The surface this binder covers is mostly helical, with a few leucine, isoleucine and valine side chains set among many acidic ones. It belongs to an acyl carrier protein from Actinomycetota. Every structure and outcome here is a model's prediction, not an experimental finding.

The target sequence: MDRTEVFELIRDRLADILEVDASEISEAKSFSDDLQADSLALIELVEAIEEEVGERTVGFRIEDEDLEDLKTVRDAVDYVCARLG

The starting design, a 94-residue minibinder: SIYEVIIARLEAERDVVVAKMRPLIAEENRLKARLKIAEANGGEEAEEVRAQIAEVEAQINVLIRQYWIVMRQMRPARAALEAEEAAEGGGNNN

Here is the predicted structure of the unmutated complex.
Amino acid sequence: MDRTEVFELIRDRLADILEVDASEISEAKSFSDDLQADSLALIELVEAIEEEVGERTVGFRIEDEDLEDLKTVRDAVDYVCARLG
Amino acid sequence: SIYEVIIARLEAERDVVVAKMRPLIAEENRLKARLKIAEANGGEEAEEVRAQIAEVEAQINVLIRQYWIVMRQMRPARAALEAEEAAEGGGNNN
């Protein structure tokens, strides 16, 4: 998956989870401050990412300790892309 | 089947973890609102509230880790159930 595909995946799943329009989500948005996503919403997002990316890349996992560092949508996109290589 | 029993137990464990998280998330939100007020006042209270937020976040992170332990077991159990159902059906699903 290229970076654009990763962003679109994250944007679309996050929009579904938060029940907002996908147009409200951009890379600059903070999960907490801008999107008001709580820890359960972020867990659902991680689960969706692992499921969809895991179908293409066997064994893809987001490390539990890395979740605390993912503050913005950009952070999540960059993290996933770095794990894909 | 045995996989249905395993999945039901894992779902119950997941639900317990989520139920423990909800009051902590509510407390974190209340503390974050208090922090905004304390920071506007510039007092030592802001530092105390930040410490309380860090403690609540640490507890939430423990529960997040427990949640993922359950879900990492759930996925293969669900896959095994799907494989068992496919084998039992043998294409016989009418």

The binder's first helix lays V18, M21, R22 and I25 against target L40, while its second sets Y67 and W68 on target I43. This design begins as the current lead, and a variant is carried forward only if it improves on the lead.

The first variant is N61->Y/R65->Q/Y67->F. N61 rests on target E68, R65 grazes target D64, and Y67 touches target I43 and hydrogen-bonds to target E47. The prediction is a regression from the current lead. No reliable pose emerges, so losing the tyrosine's hydrogen bond is only one possible cause.

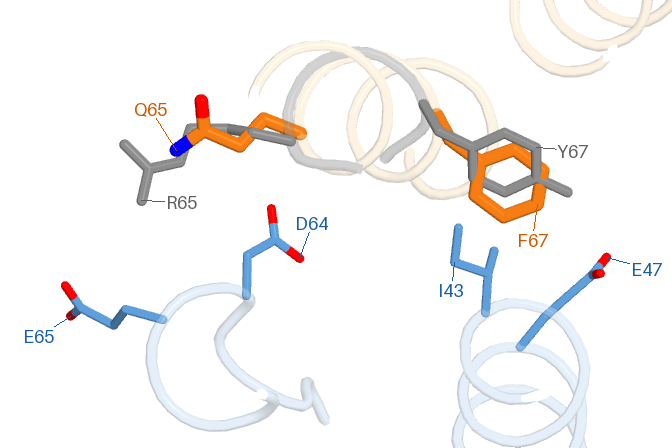
Y67->F and R65->Q beside target I43, E47 and D64, with old side chains gray, new ones orange and target residues blue. The close-ups each come from a single predicted structure, whose polar contacts are dashed; some don't hold up in repeat predictions, and the text doesn't count them.

In V18->Y/Y67->L/W68->D, the outgoing valine touches target L40, the tyrosine target I43 and E47, and the tryptophan target I43, V46 and D64. Set against the current lead, this is a weaker predicted binder. Its placement is uncertain, though aspartate seems ill suited to a hydrophobic patch bordered by acids.

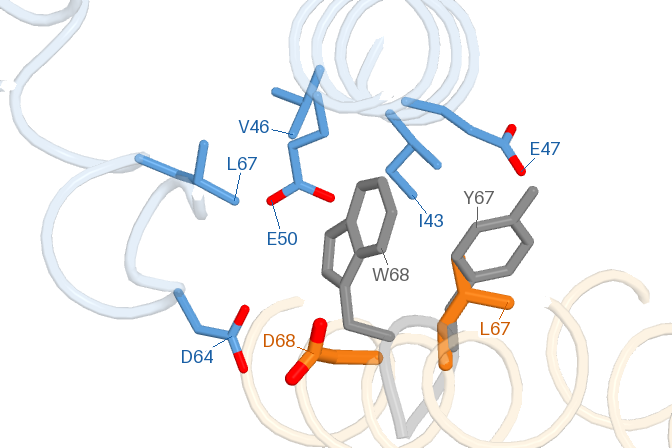
W68->D and Y67->L, overlaid on the earlier pose, near target I43, V46, E47 and D64.

I64->Q/W68->L/R75->Y replaces that same tryptophan, an isoleucine that skims target S39, I43 and L67, and an arginine close to the like-charged target R61. With these in place, the binder is expected to bind far better, and it becomes the current lead.

Q64 hydrogen-bonds to the backbone of target S39 and touches I43, L68 lies on target I43, V46 and E47, and Y75 meets target E51 and E55. Binder R72 gains a salt bridge to target E50, although Y67 loses its hydrogen bond. Relief of charge repulsion and a closer fit around the smaller leucine may both help, but no single substitution can take the credit.

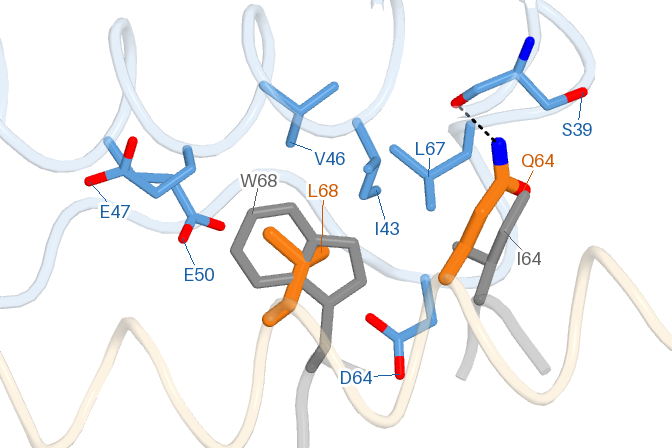
W68->L and I64->Q with target S39, I43, V46 and E47.

L68->F changes only the leucine on target I43, V46 and E47. The computed result is a large regression. Phenylalanine touches target I43, V46 and L67, and binder Y67 regains its hydrogen bond, but Q64 loses its bond to target S39. The bulkier ring probably shifts the helix, showing how one side chain can disturb another a turn away.

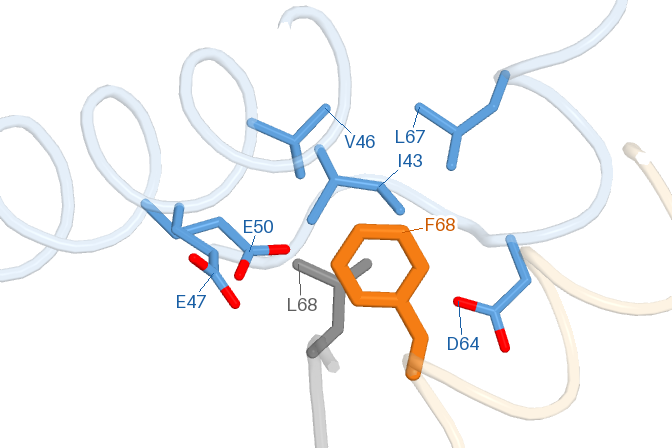
L68->F among target I43, V46, E47 and L67.

Y67->L exchanges a ring that spans target I43, E44 and E47. Compared with the current lead, the variant is a weaker binder in the model. Leucine reaches only target I43, and gains elsewhere apparently fail to make up for the lost coverage.

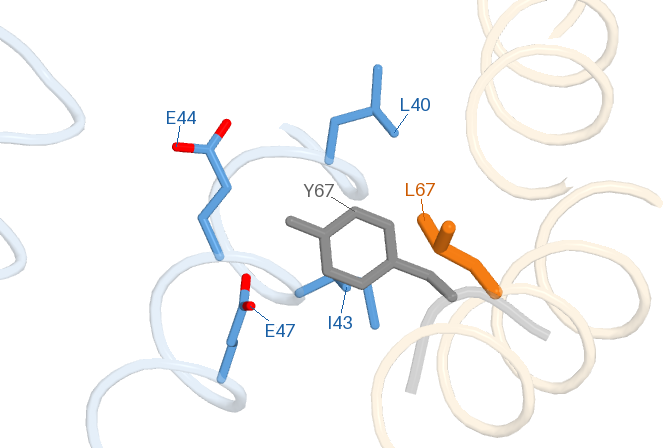
Y67->L beside target L40, I43, E44 and E47.

R22->A/E28->R/Y67->L repeats that substitution and alters two residues that brush target L40 and S39, respectively. With all three, binding is expected to be far worse. There is no dependable pose to explain it, but the larger drop suggests that at least one added substitution does further harm.

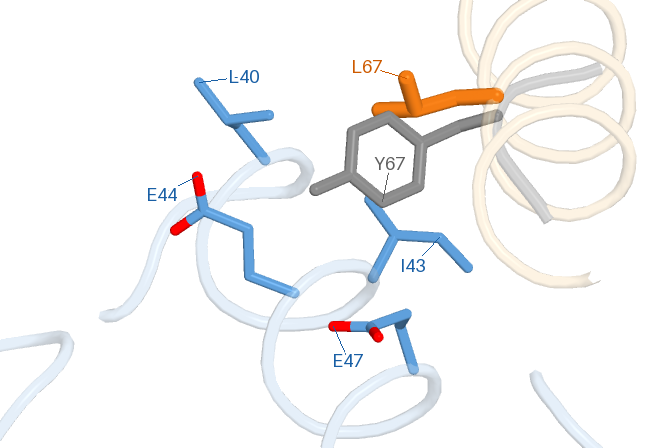
Y67->L, overlaid on the earlier pose, with target L40, I43, E44 and E47.

E44->G/Q64->I/L68->R involves a binder loop residue with no steady contact, the glutamine bonded to target S39, and the leucine on target I43, V46 and E47. The model reports a regression. R68 forms salt bridges with target E47, E50 and D64, yet I64 cannot make the backbone hydrogen bond, and binder R72 loses target E50. The two arginines may compete, so new salt bridges need not mean a net gain.

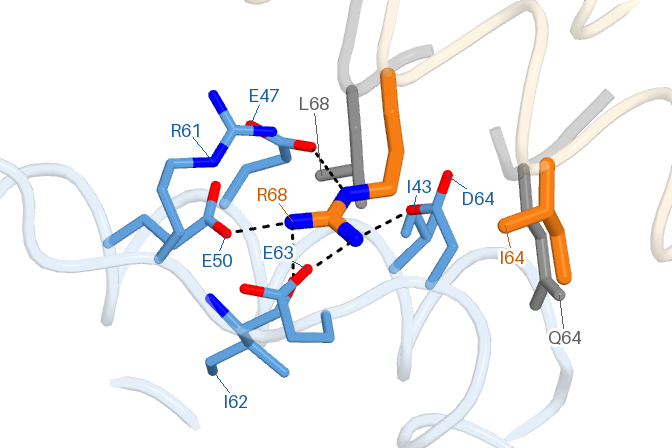
L68->R and Q64->I near target I43, E47, E50 and D64.

R72->M replaces an arginine that pairs with target E50 and D64, lies against target R61 and hydrogen-bonds to the backbone of target I62. This variant is a far weaker predicted binder than the current lead. It has no settled pose. Methionine keeps much of the length, so the missing charge and hydrogen-bond donors are the likely cause.

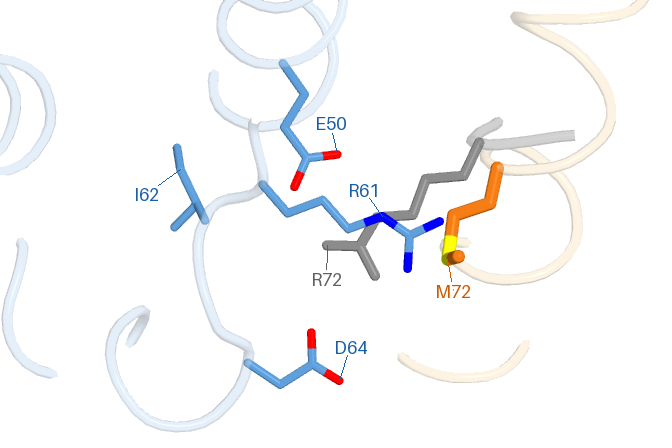
R72->M, overlaid on the earlier pose, with target E50, R61, I62 and D64.

In I25->N/E28->H/Q64->L, the isoleucine covers target D38, S39 and L40, the glutamate grazes S39, and the glutamine bonds to that serine's backbone. So altered, the binder is modelled to bind far worse. It cannot be placed reliably, perhaps because both packing and hydrogen bonding suffer at this end of the site.

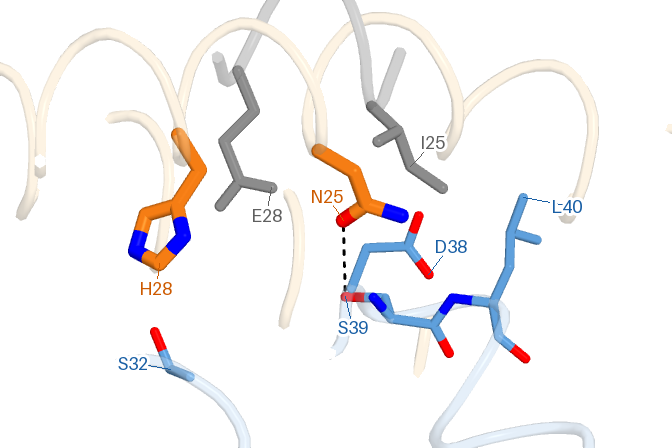
I25->N and E28->H beside target D38, S39 and L40.

E82->R reverses a charge farther along the second helix, where the glutamate has no steady target contact. The prediction is an improvement, and this variant becomes the current lead. R82 forms a salt bridge with target E55, while binder Y67 gains a hydrogen bond to target E47, and Y75 bonds to target E50 and the backbone of E47. A positive charge facing this acidic edge plausibly helps seat the helix.

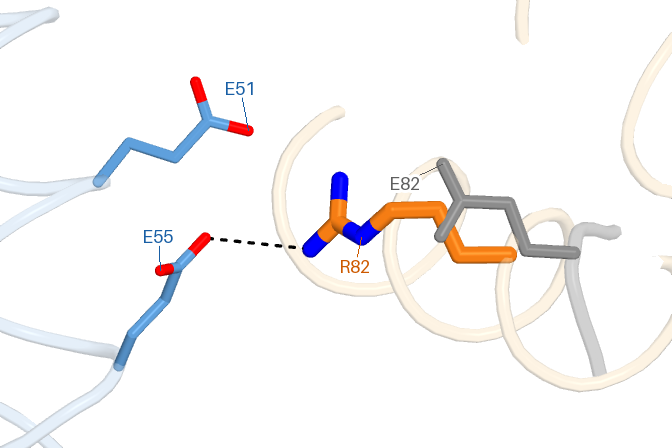
E82->R with target E51 and E55.

R22->W/N61->Y/R72->D changes two residues in slight contact with target L40 and E68, plus the arginine bridging target E50 and D64. Against the current lead, it is a far weaker computed binder. No trustworthy pose results, and repulsion between the new aspartate and those acids is a reasonable suspect.

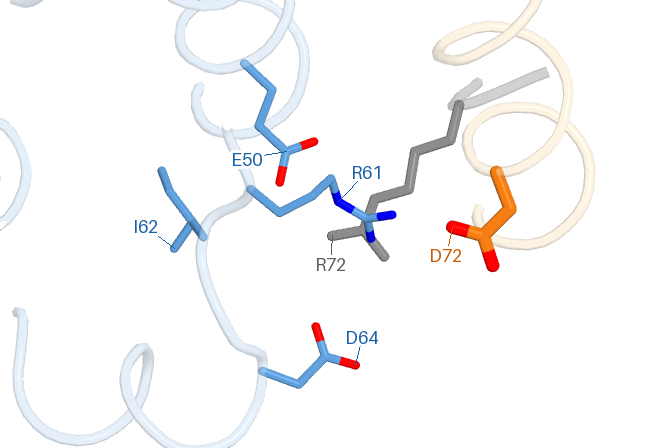
R72->D among target E50, R61, I62 and D64.

I25->F/Y67->L/R72->H replaces the residues that meet target D38 through L40, I43 and E47, and E50 and D64, respectively. With these substitutions, expected binding is far worse. The pose is unresolved, but Y67->L has already proved costly in the model, and histidine, short and mostly neutral, is unlikely to keep arginine's salt bridges.

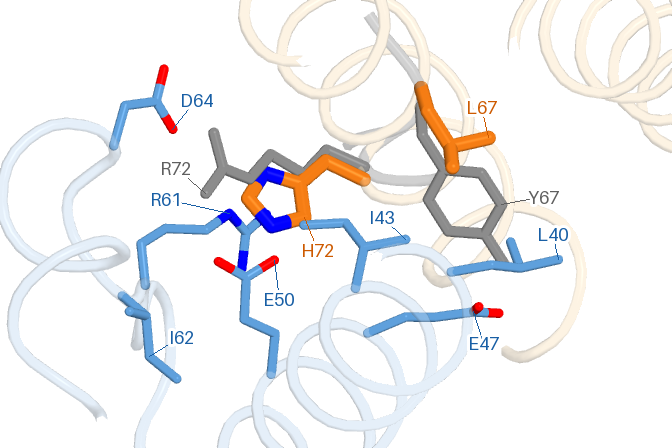
R72->H and Y67->L, overlaid on the earlier pose, near target I43, E47, E50 and D64.

In M21->I/I60->L/L68->W, the methionine touches target L40, the isoleucine skims target S39, and the leucine sits on target I43 and V46. The model returns a large regression. It finds no convincing pose, though crowding by tryptophan would agree with the phenylalanine result.

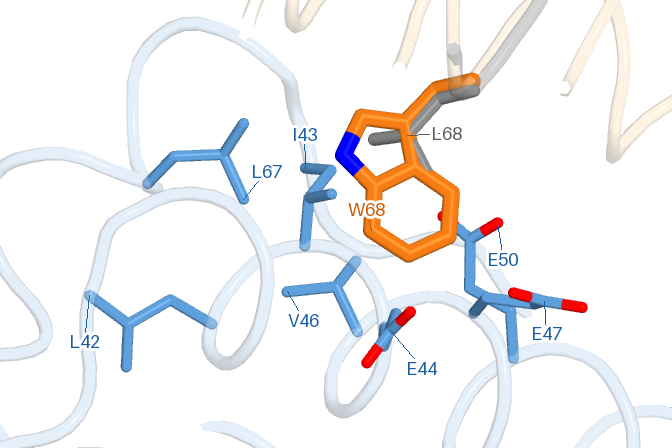
L68->W, overlaid on the earlier pose, beside target I43, V46, E47 and L67.

V70->P alters a second-helix residue with no steady hold on the target. Relative to the current lead, the variant is predicted to bind more weakly. Proline makes no steady contact either, but binder Y67 loses packing against target E47, and L68 against target V46. Lacking a backbone amide hydrogen, proline probably distorts the helix that presents them.

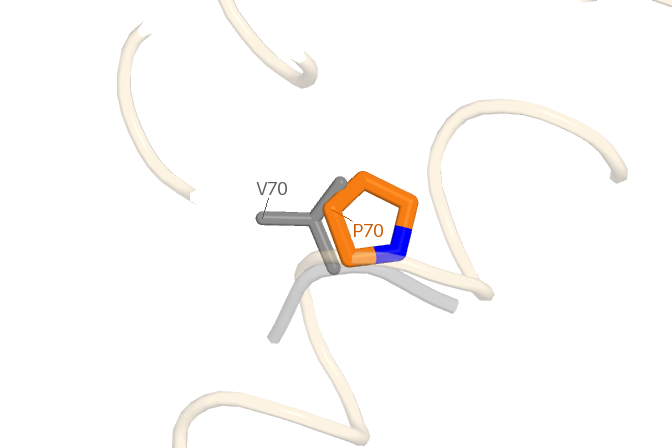
V70->P, with no target residue near enough to draw.

R22->V/L68->V/Y75->K replaces an arginine grazing target L40, the leucine on target I43 and V46, and a tyrosine engaging target E47, E50, E51 and R61. The resulting binder is expected to bind far worse. Its position is unclear. Valine may be too short, and lysine may revive the repulsion with target R61.

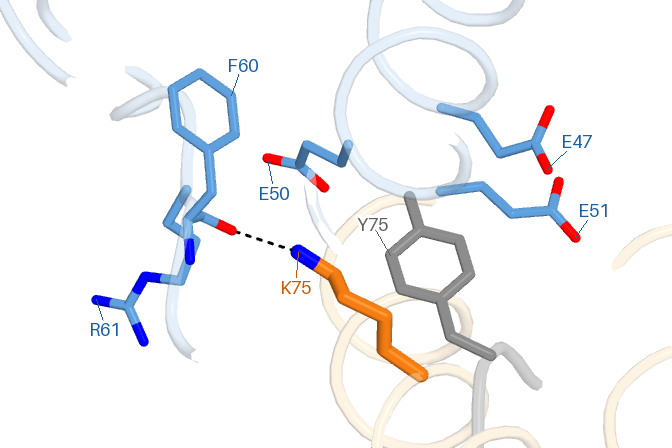
Y75->K near target E47, E50, E51 and R61.

In R65->M/L68->V/R82->Q, R65 leans on target D64, L68 covers target I43 and V46, and R82 pairs with target E55. The computed outcome is a large step back. With no firm pose, the loss of two positive charges cannot be weighed against valine's shorter reach.

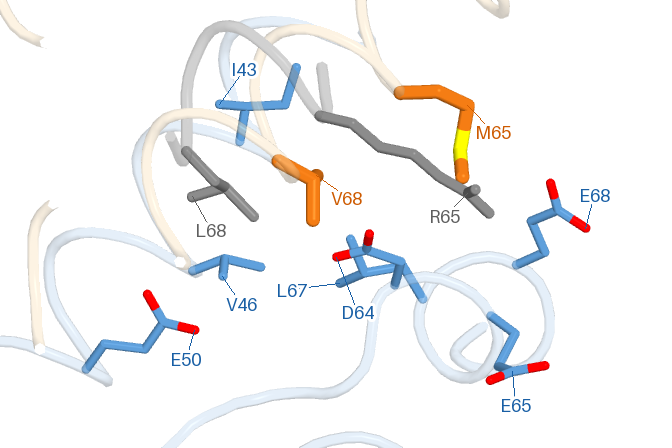
L68->V and R65->M with target I43, V46 and D64.

L68->H changes just that leucine over target I43 and V46. Set against the current lead, this is a far weaker predicted binder. No clear pose appears, and a polar ring is presumably a poor partner for these aliphatic side chains.

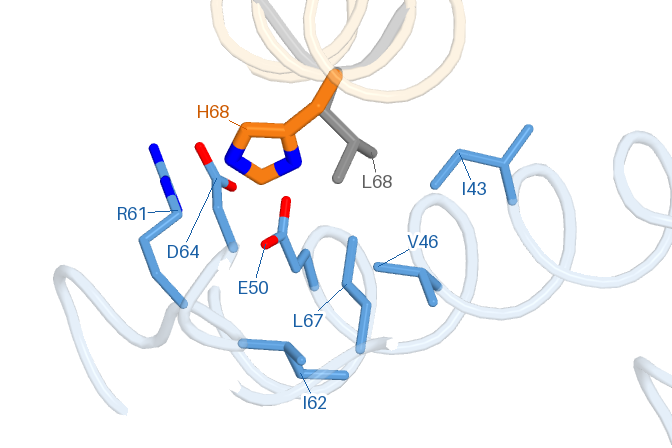
L68->H, overlaid on the earlier pose, among target I43, V46, E50 and D64.

The best design overall carries I64->Q/W68->L/R75->Y/E82->R. Its interface is confidently modelled, and it is predicted to bind far better than the starting design.

Its sequence: SIYEVIIARLEAERDVVVAKMRPLIAEENRLKARLKIAEANGGEEAEEVRAQIAEVEAQINVLQRQYLIVMRQMYPARAALRAEEAAEGGGNNN

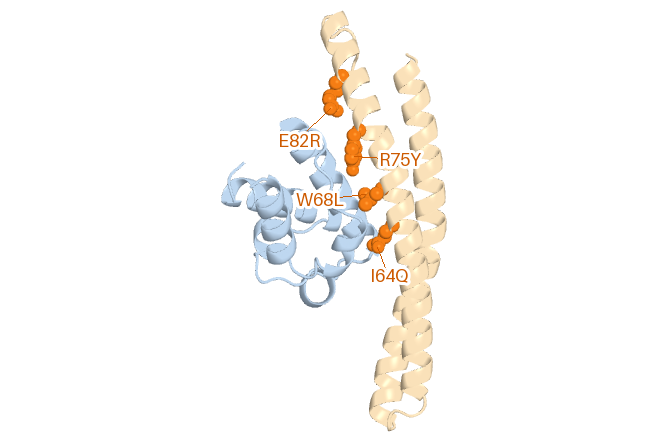
The whole final complex, with the target pale blue, the binder pale orange and side chains that differ from the start as orange spheres.

Against this target, the predictions favor a closely fitted hydrophobic center with polar partners around it. Binder V18, M21 and I25 cover target L40, and glutamine at 64 bonds to the backbone of target S39. Leucine at binder position 68 suits target I43 and V46, while tyrosine at 67 offers a ring for target I43 and a hydroxyl for E47. Along the acidic border, the favored design has arginine at 72 for target E50 and D64, neutral tyrosine at 75 beside target R61, and arginine at 82 for target E55. Binder R78, never varied, pairs with target E47 and E51.

The predictions disfavor rings at binder position 68, a smaller side chain at 67, loss of the arginine at 72 and proline within the contact helix. Positive charge appears most useful where it finds an acidic partner without displacing existing packing or salt bridges.